The starting design is a nanobody that sits against a helix of PilM, a type IV pilus biogenesis protein from Enterobacteriaceae, and reaches over to a nearby loop.

The PilM sequence: MQNQLPQQARQTLAYVSALNDWRYDHPLQNGTITASQLGIPFSGHLKNQVVSNRLWVWQPAKPGLFNALLAESGHSALTGQVRGRRLFDATNTDMQVTVPDAVPDGSLVCLN

The starting nanobody: QVQLQESGGGLVQPGGSLRLSCAASGFTDSINVMRWYRQAPGEEREFVAFIIDVLGSINYADSVKGRFTISRDNGKNTLYLQMNSLKPEDTAVYFCVATEVTNRRSWGQGTQVTVSS

Here is the predicted structure of the unmutated complex.
């Protein structure tokens, strides 16, 4: 039986990496990067938006996924969970950022 | 600090083959996108191929599809480009490129491929 949380975390981080890779060649101040632009089919649960040249990636939270993301990234990615339109890190500290309107409450967010 | 080192370039006749390698080290995470670009003199940099094996994704520029094969050996942290049926228009410096989760892109120094009779 395949361990699904580490695999989902790796897939999320690969999606973030692909978006950032695309952004190096395609400057974008605001907008959503589509699967056809990226050249990658991806599952519909991962969403993205660029706001003021900053990449937001989010998905629904589920038990253990936050910690799996931290483990797979070596704590190198800014990851938080949305509460009241703010991001909170794994220690429940307010990360001092407000999420874009499109990001649902409770979402798990990778910010770049 | 990520370092990328390409090898395998050279002079080859039309219809010939070359295999490029890119040895990678210094990644801060195991999740990254790797690709090949190429640039001929006086031309803009051109995408050749990318691989994201975690996502099962491989893609090629139309100009090389069917002739080039990208692969990656994660155990050796090495990216490959097998180039078959080479044509003079494939003449270029080939670059290995990696983009990490932290939005950090690293380039190799490039390896020259020359296809000429």
């Amino acid at each position: 039986m395949q361990n699904q949380l580490p695999q989902q975390a790796r897939q999320t981080l690969a999606y973030v990496s692909a978006l950032n890779d695309w952004r190096y060649d395609h400057p974008l101040q605001n907008g959503t990067i589509t699967a056809s632009q990226l050249g990658i089919p991806f599952s519909g649960h991962l969403k993205n938006q660029v706001v003021s040249n900053r990449l937001w990636v989010w998905q629904p939270a589920k038990p253990g996924l936050f910690n799996a993301l931290l483990a797979e990234s070596g704590h190198s990615a800014l990851t938080g969970q949305v509460r009241g339109r703010r991001l909170f890190d794994a220690t429940n500290t307010d990360m001092q950022v407000t999420v874009p309107d499109a990001v649902p409450d409770g979402s798990l967010v990778c910010l770049n | 600090q990520v370092q990328l080192q390409e090898s395998g370039g050279g002079l080859v006749q039309p219809g010939g083959s070359l295999r490029l390698s890119c040895a990678a080290s210094g990644f801060t995470d195991s999740i990254n996108v790797m690709r090949w670009y190429r640039q001929a003199p006086g031309e803009e940099r051109e995408f050749v191929a990318f691989i994201i094996d975690v996502l099962g994704s491989i893609n090629y520029a139309d100009s090389v599809k069917g002739r080039f094969t990208i692969s990656r050996d994660n155990g050796k942290n090495t990216l490959y480009l097998q180039m078959n049926s080479l044509k003079p228009e494939d003449t270029a410096v080939y670059f290995c490129v990696a983009t990490e989760v932290t939005n950090r892109r690293s380039w190799g120094q490039g390896t020259q491929v020359t296809v000429s009779s």

Numbering is sequential along each chain and follows no antibody scheme. Every structure and binding effect here comes from computation, not measurement.

In CDR1, I31 and V33 lie along the PilM helix between R10 and D21. In CDR2, V54 and L55 cover the target's Q11 and A14, while F50, I52, L55 and S57 gather around its loop residue I40. CDR3 meets the helix through T99, V101, N103 and R105. The nanobody's R105 forms salt bridges with PilM's D21 and D25, which also engage framework residues R35 and Y37, respectively.

Each mutant is built on the best design so far, called the template, and compared with it.

## Tyrosine at 33

What does V33Y do in CDR1? Predicted affinity holds about steady, and the template stays. Valine rests against PilM's S17, A18 and D21, while tyrosine keeps S17 and A18 and hydrogen-bonds to D21 and the S17 backbone. Nearby, the nanobody's N32 gains contacts with the helix as I31 loses its own, so the changes may cancel.

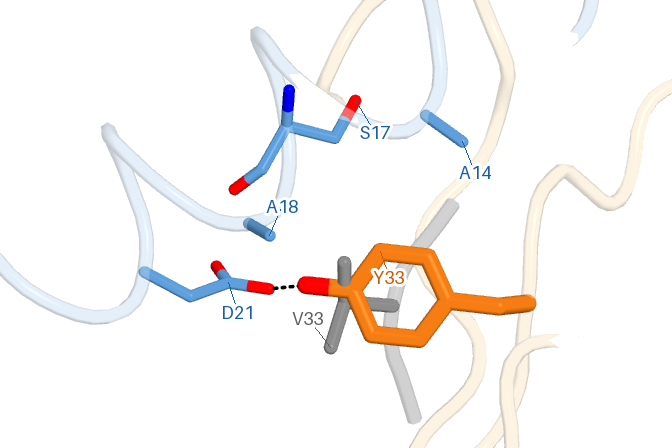
V33Y, with the old side chain in gray, the new one in orange and PilM's A14, S17, A18 and D21 in blue. In every panel, a dashed line is a polar contact in that particular model; the discussion ignores those that don't recur across predictions.

## Alanine at 52

How does I52A fare in CDR2? It is predicted to bind far worse and is dropped. Isoleucine leans on the target's I40, and with alanine the nanobody cannot be placed reliably. A lone methyl group may leave a gap in this hydrophobic cluster.

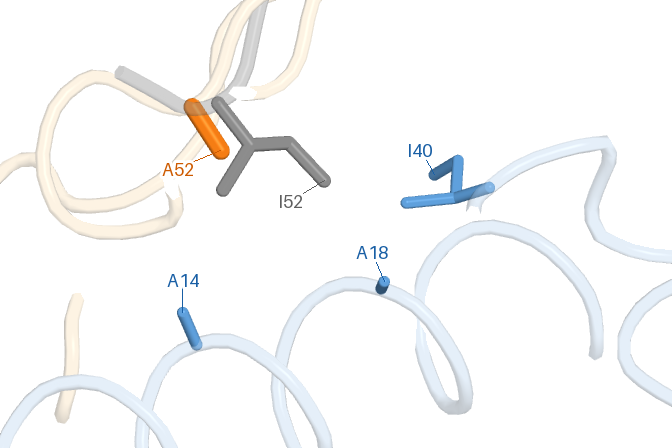
I52A beside PilM's A14, A18 and I40.

## Isoleucine at 104

What happens with R104I in CDR3? The predicted effect is roughly neutral, so arginine stays. Either side chain only grazes PilM's Y24, which suggests this charge contributes little. The nanobody's V101 also loses its backbone hydrogen bond to the target's N20, at no evident net cost.

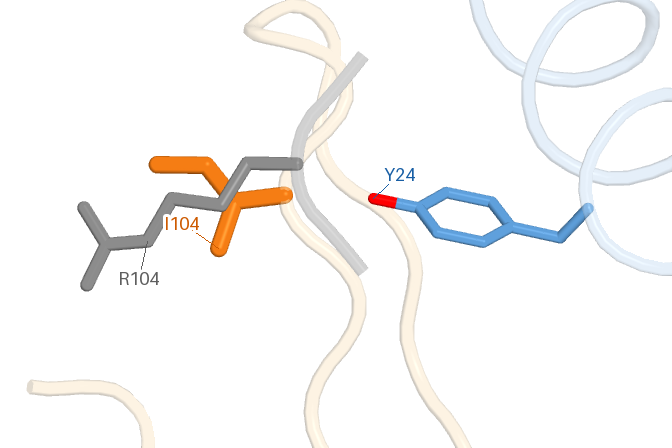
R104I next to the target's Y24.

## Glycine at 55

What comes of L55G in CDR2? Predicted affinity falls steeply, and the swap is discarded. Leucine spans Q11 and A14 on the target's helix and I40 on its loop. Glycine has no side chain to bridge them and makes the backbone more flexible, either of which could explain why no dependable binding position emerges.

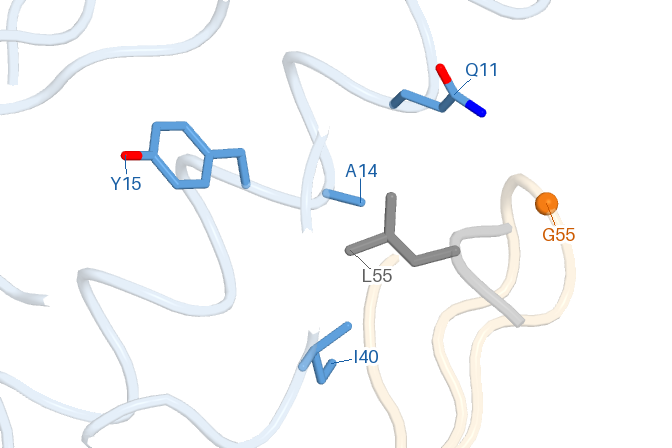
L55G among PilM's Q11, A14, Y15 and I40.

## Leucine at 32

How does N32L affect the design? The mutant underperforms in silico and is set aside. This CDR1 asparagine only brushes PilM's S17, and the leucine version has no trustworthy placement, so the contacts do not explain the decline.

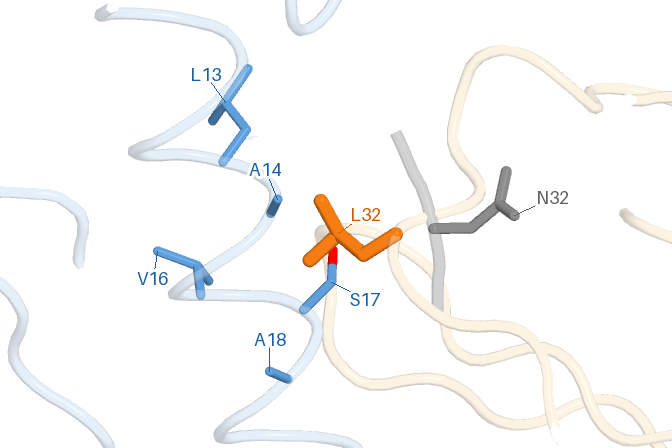
N32L laid onto the earlier design's pose, near PilM's L13, A14, V16, S17 and A18.

## Proline at 52

What about I52P? It is expected to reduce affinity greatly, so isoleucine remains. The template has this side chain against PilM's I40, whereas the mutant's fit is uncertain. Proline restricts the backbone and may distort CDR2, though the similar result with alanine suggests that losing isoleucine's bulk could be enough.

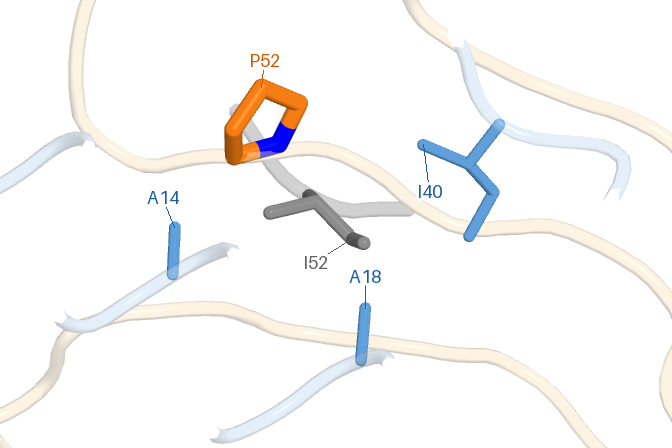
I52P with the target's A14, A18 and I40.

## Histidine at 105

Where does R105H lead? The predicted effect is strongly negative, and the template is unchanged. This CDR3 arginine pairs with PilM's acidic D21 and D25, hydrogen-bonds to the D21 backbone and lies against Y24. Histidine is shorter and mostly uncharged at neutral pH, so it probably cannot do the same work. No reliable complex is predicted.

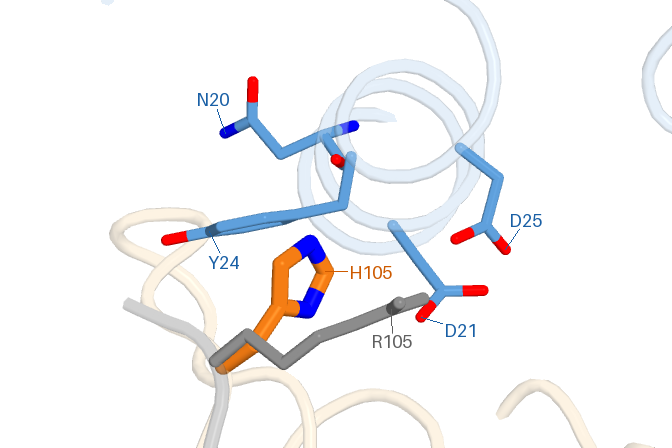
R105H overlaid on the earlier design's pose, with PilM's N20, D21, Y24 and D25.

## Aspartate at 55, threonine at 57

What do L55D and S57T do together? The mutant underperforms badly in silico, and neither swap is kept. Both original residues touch PilM's I40, but their replacements cannot be located with confidence. A charge is probably a poor match for that nonpolar surface, and L55G also points to a need for leucine's bulk. Still, the share due to S57T is unknown.

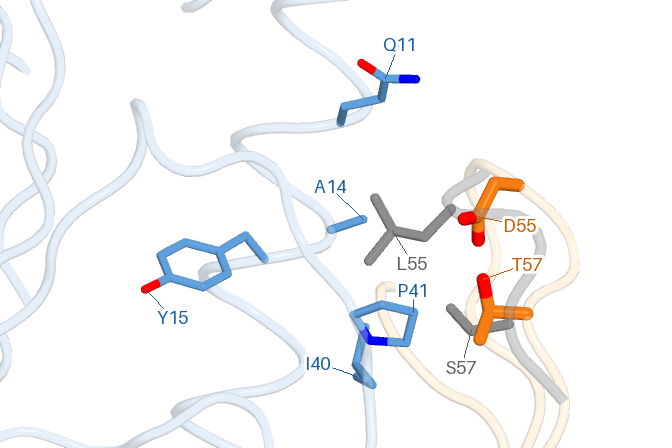
L55D and S57T laid onto the earlier design's pose, near PilM's Q11, A14, Y15, I40 and P41.

## Tyrosine at 50

What does the added hydroxyl of F50Y bring? The mutant is predicted to bind about as well as the template and does not replace it. Either ring rests on PilM's I40, and the hydroxyl finds no partner on the target. Elsewhere in CDR2, I52 loses touch with I40, and N59 gives up its hydrogen bond to the target's G39 backbone. Neither contact seems essential.

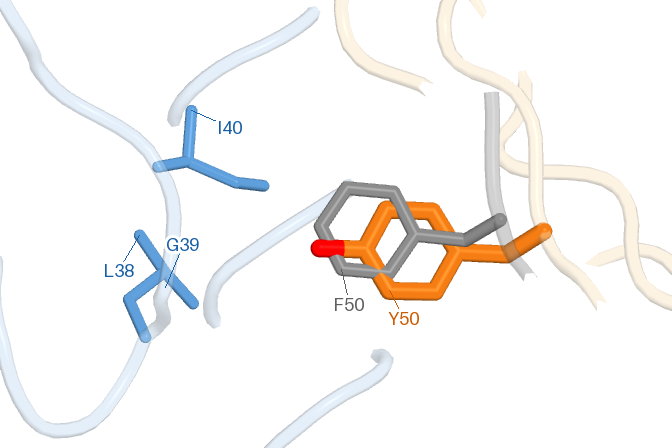
F50Y beside PilM's L38, G39 and I40.

## Glycine at 32, tyrosine at 105

How do N32G and R105Y fare as a pair? Predicted affinity falls sharply, and both are dropped. The asparagine hardly meets PilM's S17, while the arginine engages D21, Y24 and D25. The mutant's placement is unresolved. Losing arginine's charge and reach is the likeliest cause, as with R105H, although glycine in CDR1 may contribute.

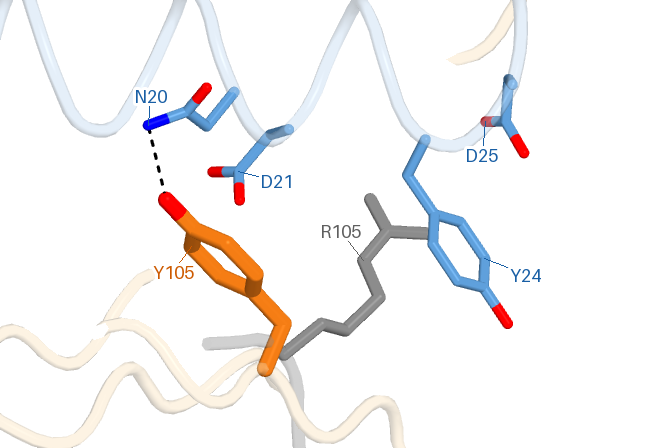
R105Y with the target's N20, D21, Y24 and D25.

## Tyrosine at 102

What follows from T102Y in CDR3? Affinity is expected to stay much the same, and the swap is not adopted. Threonine touches PilM's S76, whereas the larger tyrosine reaches V16, A77 and N112. The nanobody's V101 also picks up V16, but its N103 lets go of the target's N20 and Y24, perhaps offsetting the new packing.

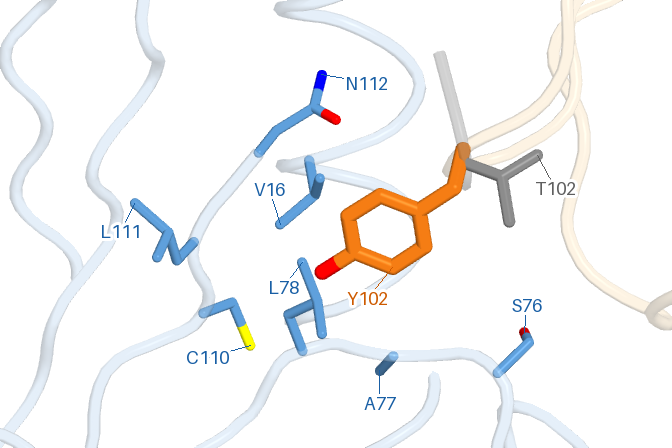
T102Y among PilM's V16, S76, A77, L78, C110, L111 and N112.

## Leucine at 101, glutamine at 103

What happens when V101L and N103Q lengthen these CDR3 side chains? The mutant roughly matches the template in silico, and neither swap carries forward. Leucine keeps PilM's L13 and adds V16 and S73, but loses a backbone hydrogen bond to S17. Glutamine still touches the target's N20 but lacks the backbone bond to Y24. Extra packing appears to be traded for hydrogen bonding.

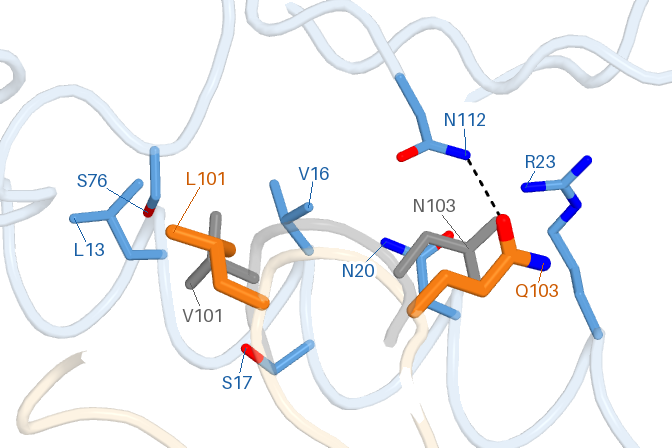
V101L and N103Q with PilM's L13, V16, S17, N20, R23, S76 and N112.

## Valine at 102

How does T102V compare? It is predicted to bind better and becomes the template. Valine has nearly the shape of threonine, with a methyl in place of the hydroxyl, and both sit against PilM's S76. The contacts therefore do not explain the gain. Possibly valine is easier to shield from water while being small enough to avoid the rearrangement seen with tyrosine.

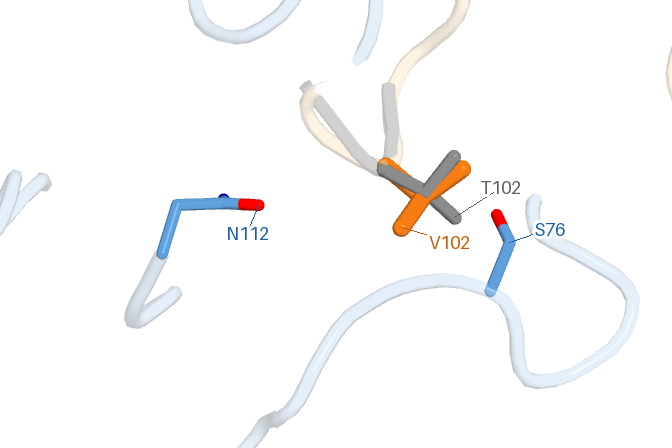
T102V near the target's S76 and N112.

## Glycine at 103

What does N103G do next door? Predicted affinity rises, and the swap joins T102V in the template. Asparagine lies against PilM's N20 and Y24, and glycine gives up that packing while keeping the backbone hydrogen bond to Y24. The nanobody's I31 also gains a backbone bond to the target's S17. The main chain may be what matters here, with glycine letting CDR3 settle more comfortably.

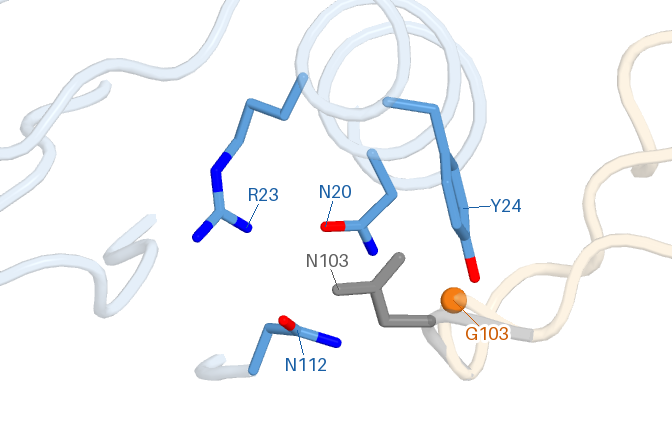
N103G beside PilM's N20, R23, Y24 and N112.

## Valine at 99

What does T99V do earlier in CDR3? This mutant is predicted to bind much worse, so threonine stays. It nestles among PilM's N20, D21 and Y24 and hydrogen-bonds to D21, while the valine version yields no convincing binding position. Unlike at 102, the hydroxyl here has a charged partner, and replacing it with a methyl probably leaves that carboxylate poorly satisfied.

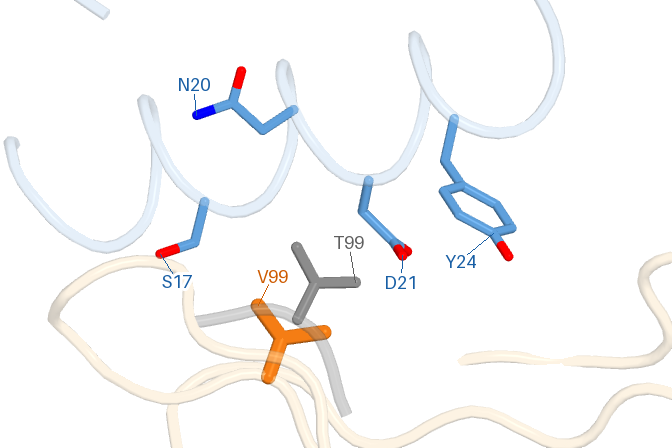
T99V with the target's S17, N20, D21 and Y24.

## Tyrosine at 32, arginine at 50

What comes of combining N32Y and F50R? The predicted effect is positive, and both enter the template. Tyrosine, like asparagine, only skims PilM's S17, and it also brushes H75. Where phenylalanine rests on the target's I40, arginine hydrogen-bonds to the backbone of L38 and G39. The nanobody's S57 takes over from N59 in bonding to G39, while T99 loses contact with PilM's Y24 and R105 loses its bond to the D21 backbone.

Arginine's long reach and hydrogen-bond donors suit a loop's exposed carbonyls, which may explain the gain. Neither swap is tested alone, however, so the credit belongs to the pair.

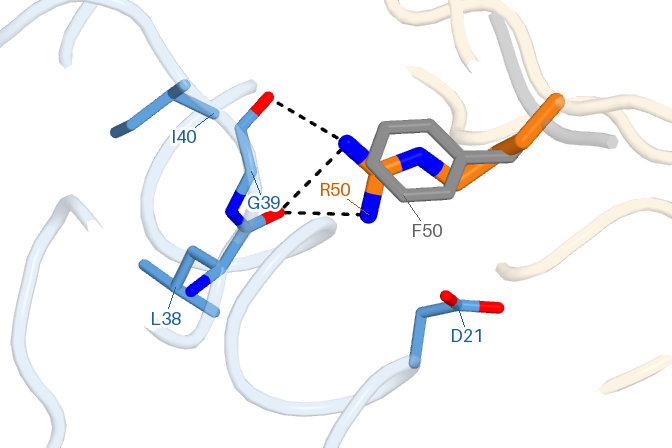
F50R near PilM's D21, L38, G39 and I40.

## The resulting nanobody

The best design overall: QVQLQESGGGLVQPGGSLRLSCAASGFTDSIYVMRWYRQAPGEEREFVARIIDVLGSINYADSVKGRFTISRDNGKNTLYLQMNSLKPEDTAVYFCVATEVVGRRSWGQGTQVTVSS

It carries N32Y, F50R, T102V and N103G, and is predicted to bind far better than the starting nanobody, with a confidently modelled interface.

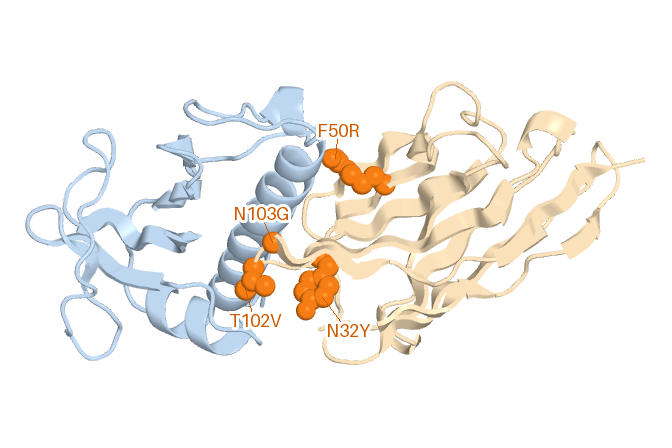
The whole final complex, with PilM in pale blue, the nanobody in pale orange and the side chains that differ from the start as orange spheres.

## What PilM wants from a binder

The predictions favor polar partners around the target's D21: arginines at nanobody positions 35 and 105 for salt bridges, and threonine at 99 for its hydroxyl. Along the rest of the helix, they favor aliphatic packing from I31, V33, I52, V54, L55 and V101. In the final model, I52 rests on PilM's A18, and L55 links the helix to I40. The target's loop also offers backbone hydrogen bonds to S57 and to R50, which is favored together with Y32.

In CDR3, compact residues do best in silico, with valine at 102 and glycine at 103 bonding through their backbones to PilM's N112 and Y24. The larger side chains tried at 33 and 101 to 103 mostly exchange one contact for another. The changes to avoid, by these predictions, are shrinking the hydrophobic side chains at 52 or 55, removing the hydroxyl at 99, replacing the arginine at 105 and, less severely, putting leucine at 32.